Scientist: The target is the cell division protein BolA from Gammaproteobacteria: METNQVETLLKDALSLDEIIVKANGSHYEVIAVGTCFDGLRRLKREQLIYGPLMDTIKDGTIHAVSIRAFTPDEWQKERKFILPQ

The starting antibody Fv, with heavy (HC) and light (LC) chains each numbered sequentially, is: VH: EVQLVESGGGLVQPGGSLRLSCAASGFTFSLKAMSWVRQAPGKGLEWVSLILYNGRAFYADSVKGRFIISRDNSKNTLYLQMNSLRAEDTAVYYCARVSAYHIMAVWGQGTTVTVSS VL: DIQLTQSPSFLSASVGDRVTITCRASQGITKRAAWYQQKPGKAPKLLIYGASNLESGVPSRFSGSGSGTEFKLTISSLQPEDFATYYCQQSRSPSSITFGQGTRLEIK

Predicted starting complex, target first:
């Protein structure tokens, strides 16, 4: 599955501010930023990202997903430690 | 073919309630954010509410506390419960499928709500 | 809320003309602007998203530009079917979505 297809699927489902998807084979890293994560703990944020991807994970197209989910305020503080720049 | 069909509009008195429905077909409804947008007679577009795939909702200030957006994924249906209606709520109400960047990619034909004594 | 002001509010033009409609935001919205066309009695139709991306099936005579606080919709050569009302939209976040007041484009 192309990384841009994963990005679009998640943006459509969650109305995200930013999304970065990197793939290494069938292993995907997702960095998602959105107000939908306000007030949610890590597990709940991960469940939000997993939901739209569940069928793709079940059919084996995506084997593993590493998720980092931020509110916009959290992202403002963390982006320089996560992105090269 | 993607289709959105609104229903439930009508004439209602101020202070009354009305529930709008939007039947969706031609796409995986359970995976899409959805929205309501309204247009008063002779006026422009006004965003009303948006709901994420998981049921988390957002509202315009003008309707917050009075309107409740909801979805039933098993029926591919979006709802708008409108309470404490006011004359300024008179509009055509459009159901829309949200796409990337919070845009209204697909629109229904609308249903008319008239709030009048 | 972020206010959007379109200019002009009304435009009269001839078939074949090049027209530009401007949308100004009260705060920066990066490239999170969209444009819609609405004909009388019809629902709006998405034309442009992300300030400059043409929606599938929209004629190439439509284009969008801008970033920050100023955005433009350009129709390079007006066709008879382009006479409509045009709205810009900002979508900075899912909790703050607003539309411009509209620009009515009529035949001269």
């Amino acid at each position: 599955m192309e990384t841009n297809q994963v990005e679009t699927l998640l943006k459509d489902a969650l109305s995200l501010d930013e999304i970065i998807v990197k793939a290494n084979g069938s292993h995907y890293e997702v960095i998602a930023v959105g107000t939908c994560f306000d007030g949610l703990r890590r597990l709940k944020r991960e469940q939000l990202i997993y939901g739209p991807l569940m069928d793709t994970i079940k059919d084996g197209t995506i084997h593993a997903v590493s998720i980092r989910a931020f509110t916009p305020d959290e992202w403002q503080k963390e982006r320089k430690f996560i992105l090269p720049q | 073919e993607v289709q959105l069909v609104e229903s439930g509009g009508g004439l209602v008195q101020p202070g009354g309630s009305l529930r709008l429905s939007c039947a969706a077909s031609g796409f995986t409804f359970s995976l899409k954010a959805m929205s309501w947008v309204r247009q008063a007679p002779g006026k422009g577009l006004e965003w009303v509410s948006l709901i994420l795939y998981n049921g988390r909702a957002f509202y315009a200030d003008s309707v917050k506390g009075r309107f409740i957006i909801s979805r039933d994924n098993s029926k591919n249906t979006l709802y708008l419960q409108m309470n404490s209606l006011r004359a300024e709520d008179t509009a055509v109400y459009y159901c829309a499928r949200v796409s990337a960047y919070h845009i209204m990619a697909v629109w229904g034909q609308g249903t008319t709500v008239t709030v009048s004594s | 809320d972020i206010q959007l002001t379109q200019s002009p509010s009304f435009l009269s033009a001839s078939v074949g003309d090049r027209v530009t409609i401007t949308c100004r935001a009260s705060q920066g919205i990066t490239k999170r602007a969209a444009w819609y066309q609405q004909k009388p009695g019809k629902a709006p139709k998405l034309l442009i998203y992300g300030a400059s991306n043409l929606e599938s099936g929209v004629p190439s005579r439509f284009s969008g530009s801008g970033s920050g606080t100023e955005f433009k919709l350009t129709i390079s050569s007006l066709q008879p079917e382009d006479f409509a009302t045009y709205y810009c939209q900002q979508s900075r976040s899912p909790s703050s979505i607003t539309f411009g007041q509209g620009t009515r484009l009529e035949i001269k």

Colleague: Every structure and binding effect here is a computational prediction, not a measurement.

Scientist: Does HC L52->I, in CDR-H2, outperform the starting design at binding?

Colleague: Yes, it is predicted to, and it becomes the parent. Leucine packs against target L14 and C36. Isoleucine, branching nearer the backbone, keeps L14 and reaches L48, while HC F58 picks up C36. A better hydrophobic fit may be responsible, though salt bridges also change: HC K32 loses its bridge to target D12, and LC R32's moves from D17 to E18.

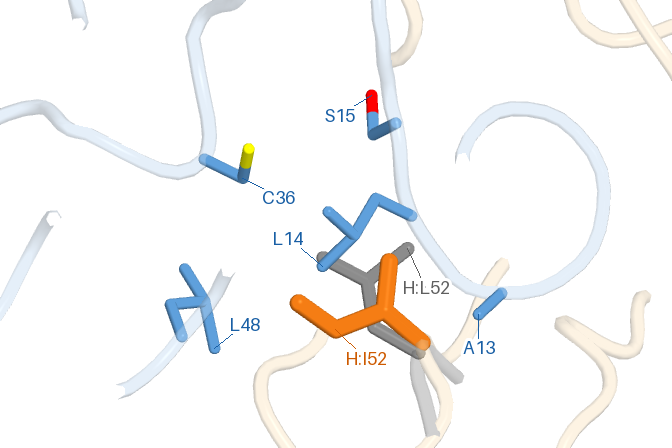
HC L52->I near target L14, C36 and L48, with the old side chain gray, the new orange and target residues blue. Each close-up shows one of several predicted models, with close polar atoms joined by dashes; the description keeps to bonds found in a majority of the models.

Scientist: Does HC Y53->W make it a weaker binder?

Colleague: No, predicted binding is unchanged, so tyrosine stays. Both rings lie against target A13, L14, L48, G51 and P52, a nonpolar helical patch. Both residues also hydrogen-bond to the backbone of A13 and L48, so the larger ring seems to add nothing.

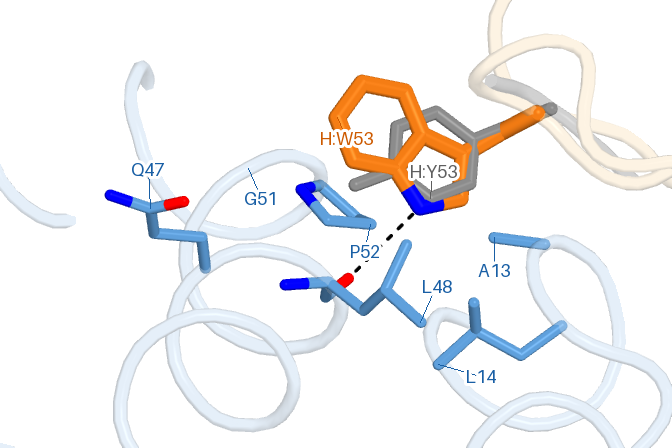
HC Y53->W beside target A13, L14, L48, G51 and P52.

Scientist: Does HC A33->K, in CDR-H1, reduce affinity?

Colleague: No, computed affinity seems steady, and alanine stays. Lysine keeps alanine's backbone hydrogen bond to target D12, adds bonds to the K11 and L14 backbone, and packs along D12 to L14. But HC S99 and H102 lose hydrogen bonds to target D12 and S15, perhaps cancelling the gain.

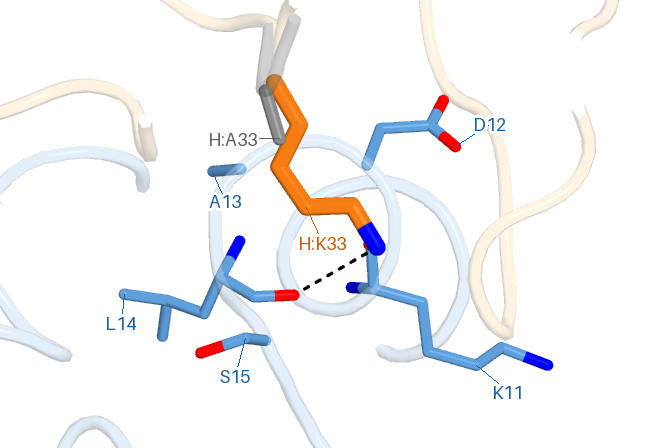
HC A33->K along target K11 to S15.

Scientist: Imagine the parent with only HC Y53->G. How would its affinity compare?

Colleague: Predicted affinity is far lower, so glycine is dropped. No reliable bound arrangement emerges. Losing the ring would uncover the nonpolar patch, and glycine may also loosen the loop.

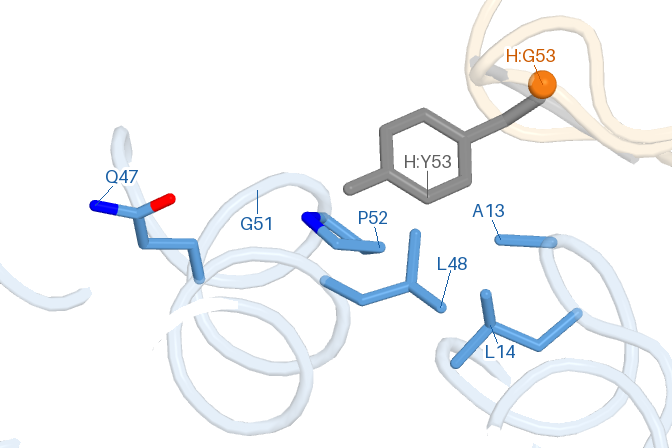
HC Y53->G laid onto the parent's pose, near target A13, L14, L48 and P52.

Scientist: Claim: HC F58->Y gives a better binder than the parent. Agree or disagree?

Colleague: Disagree; it's predicted to be about equal, so phenylalanine stays. Both rest on target T35, but tyrosine swaps packing on C36 for a hydrogen bond to its backbone, apparently an even trade.

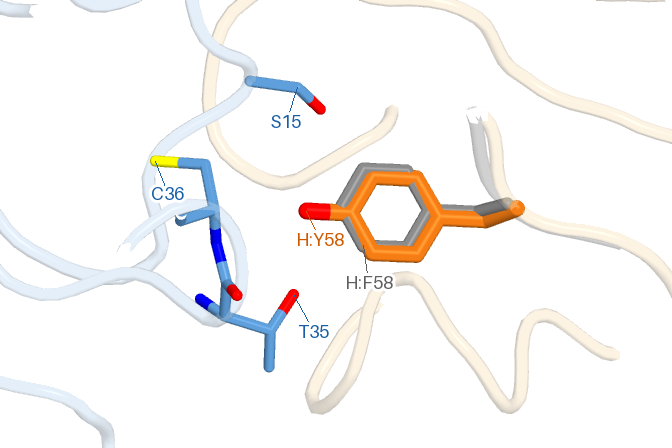
HC F58->Y beside target T35 and C36.

Scientist: Does LC R32->K, in CDR-L1, outperform the parent?

Colleague: No, they perform alike in the predictions, and arginine stays. Lysine keeps the salt bridge to target E18 but loses arginine's packing and backbone hydrogen bond at D17. Positive charge may be enough beside this acidic strand.

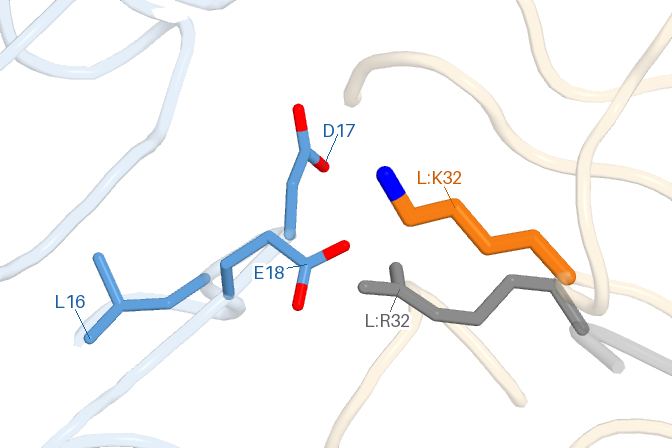
LC R32->K near target D17 and E18.

Scientist: Does HC A100->S, in CDR-H3, weaken binding?

Colleague: No, predicted binding is stronger, making this the new parent. Serine still packs on target K11, and its backbone now hydrogen-bonds to D12, while HC H102 gains packing on L16. Since the new bond comes from the backbone, serine may help by adjusting how the loop sits.

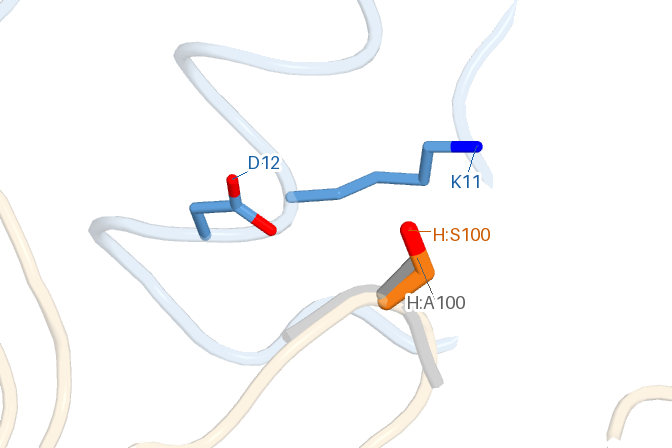
HC A100->S beside target K11 and D12.

Scientist: Do HC Y53->Q and HC S99->H together reduce affinity?

Colleague: No, modelled affinity seems steady, and the parent stays. The binder shifts, however. Glutamine leaves the nonpolar patch for target C36, while histidine keeps serine's hydrogen bond to D12 and adds packing there. HC L31 takes over L14 from HC I52, and HC K32 bonds to the target's D12 and A13 backbone. This rearrangement may compensate for the missing ring.

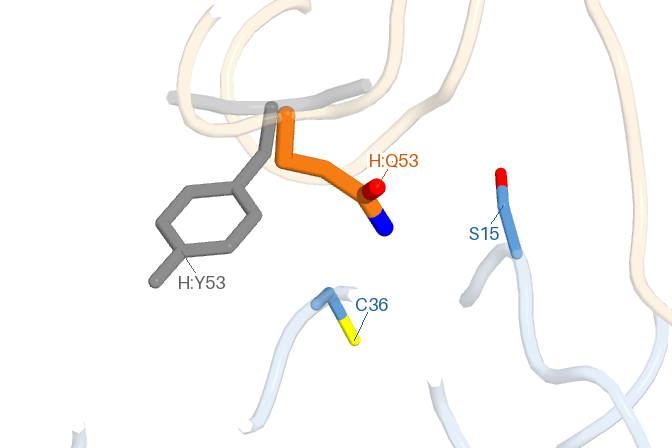
HC Y53->Q near target S15 and C36, with the old binder laid onto the new pose.

Scientist: Imagine the parent with HC Y53->M and HC S100->D. How would that compare?

Colleague: Its computed affinity is much lower, with no dependable pose, so neither is kept. Methionine lacks the flat ring, and aspartate would bring negative charge near target D12. Either or both could be responsible.

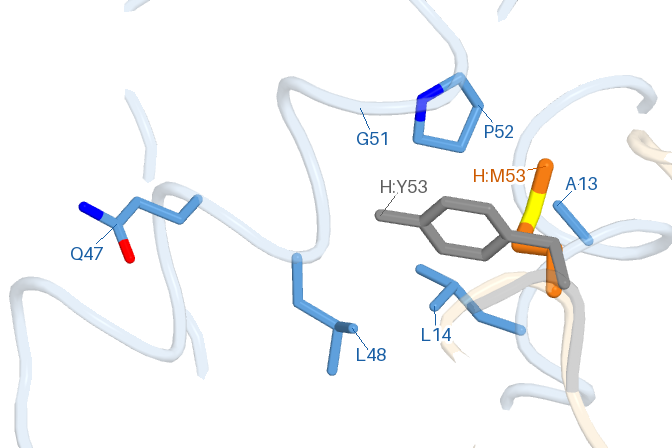
HC Y53->M laid onto the parent's pose, near target A13, L14, L48 and P52.

Scientist: Claim: LC P94->A, in CDR-L3, improves on the parent. Agree or disagree?

Colleague: Agree, it's predicted to bind better and is carried forward. Both residues only graze target S15, D17 and T35. Elsewhere, HC F58 gains packing on T35 and HC S100 loses it on K11. The contacts don't clearly explain the improvement.

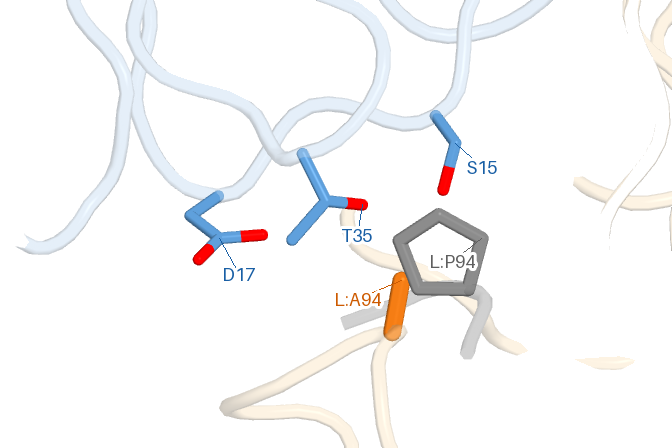
LC P94->A near target S15, D17 and T35.

Scientist: Does HC Y53->F with HC R56->H outperform the parent?

Colleague: No, it's predicted to underperform badly, and the pair is dropped. Phenylalanine covers most of tyrosine's patch but loses target L48, as does HC I52. Histidine still packs on C36 but lacks arginine's hydrogen bonds to the C36 and D38 backbone. This step alone cannot separate the two effects.

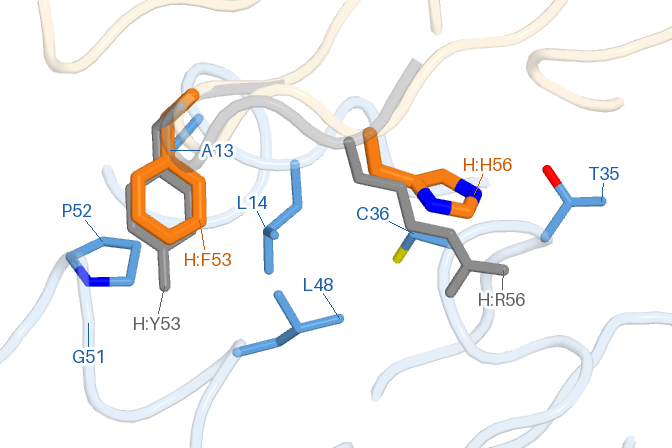
HC Y53->F and HC R56->H near target L14, C36, L48 and P52.

Scientist: Does HC Y53->F with LC I29->N give a weaker binder?

Colleague: No, a stronger one by prediction, and both enter the parent. Phenylalanine covers the whole patch, including target L48, though without tyrosine's hydrogen bond there. LC position 29 goes from no consistent contact to brushing E18, and nearby LC K31 gains a salt bridge with E18. Neither substitution can be credited alone, but phenylalanine looks tolerable, which points to histidine as the previous step's problem.

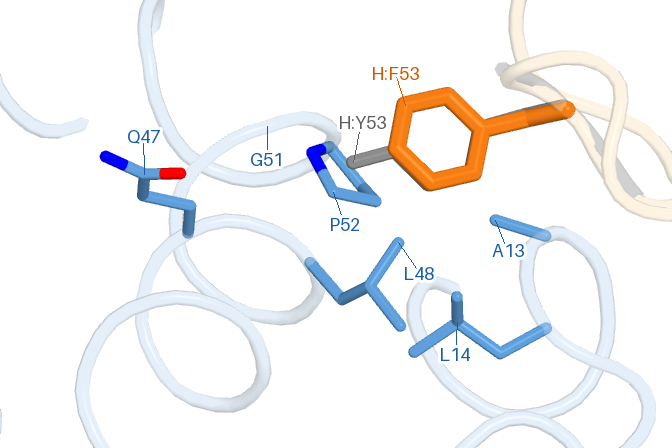
HC Y53->F against target A13, L14, L48, G51 and P52.

Scientist: Do HC I52->L and HC S100->P together reduce affinity?

Colleague: Yes, predicted affinity falls sharply, with no convincing pose, so both are discarded. Leucine reverses the earlier gain beside target L14. Proline has no backbone NH to donate, so it would probably break serine's bond to D12 and could distort the loop. Their shares of the loss are unknown.

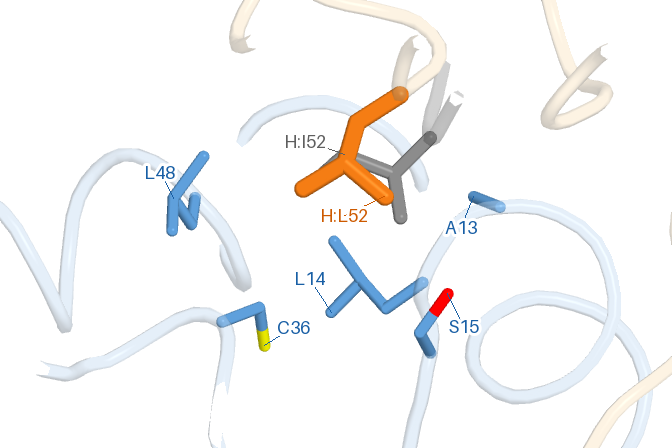
HC I52->L near target L14, C36 and L48.

Scientist: Imagine changing only HC R56->Y. How would affinity compare?

Colleague: It's expected to be far lower, so arginine stays. Tyrosine only skims target T35, C36 and D38, losing the packing on C36 and both hydrogen bonds. As the histidine variant suggested, a ring seems a poor replacement for arginine's long, flexible reach to backbone carbonyls.

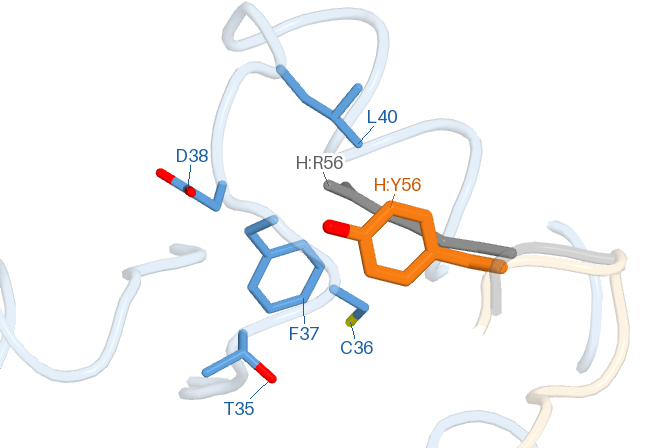
HC R56->Y near target T35, C36 and D38.

Scientist: Claim: HC Y101->L, in CDR-H3, beats the parent. Agree or disagree?

Colleague: Disagree; predicted binding is much worse, and tyrosine stays. Its ring spans target K11 and D17. Leucine keeps D17 and gains a backbone hydrogen bond with L16, but loses K11. HC S100 also loses its bond to D12, and HC L50 and F58 lose packing on S15 and T35. The ring may brace the wider interface, and new contacts elsewhere apparently don't compensate.

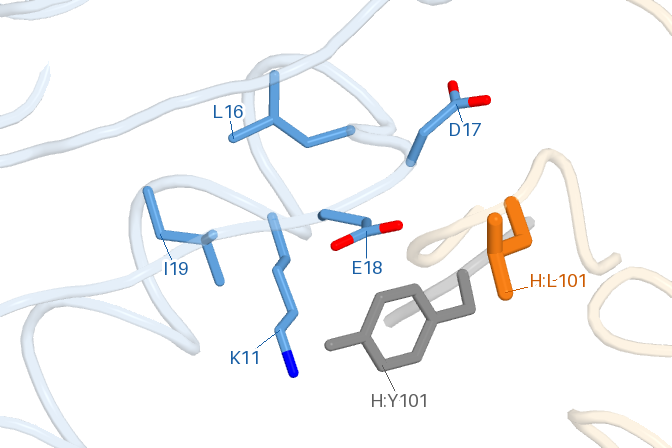
HC Y101->L near target K11, L16 and D17.

Scientist: Which design is best overall?

Colleague: The one carrying HC L52->I, Y53->F and A100->S with LC I29->N and P94->A. It is predicted to bind far better than the start, with a confidently modelled interface.

Its sequence is: VH: EVQLVESGGGLVQPGGSLRLSCAASGFTFSLKAMSWVRQAPGKGLEWVSLIIFNGRAFYADSVKGRFIISRDNSKNTLYLQMNSLRAEDTAVYYCARVSSYHIMAVWGQGTTVTVSS VL: DIQLTQSPSFLSASVGDRVTITCRASQGNTKRAAWYQQKPGKAPKLLIYGASNLESGVPSRFSGSGSGTEFKLTISSLQPEDFATYYCQQSRSASSITFGQGTRLEIK

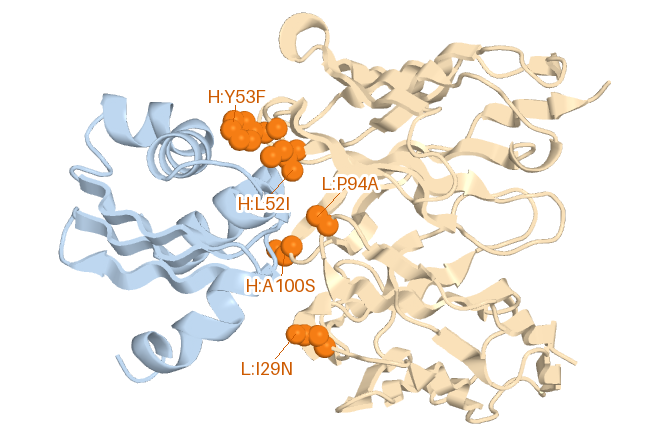
The final complex, with the target pale blue, the binder pale orange and side chains that differ from the start as orange spheres.

Scientist: So what does this target want from a binder?

Colleague: The predictions favor hydrophobic cover from CDR-H2: isoleucine at HC 52 against target L14, and an aromatic ring at HC 53 over A13, L14, L48, G51 and P52. Glutamine there holds up only in a shifted pose, alongside HC S99->H. They favor arginine at HC 56 for the C36 and D38 backbone, and either phenylalanine or tyrosine at HC 58.

In CDR-H3, they favor serine at HC 100, its backbone bonded to target D12, and tyrosine at HC 101 across K11 and D17. On the light chain, positive side chains at 31 and 32 face acidic E18 and D17, and alanine is preferred to proline at 94.

They argue against glycine at HC 53, rings at HC 56 and leucine at HC 101. Aspartate and proline at HC 100 are suspect too, though each appears only with another substitution.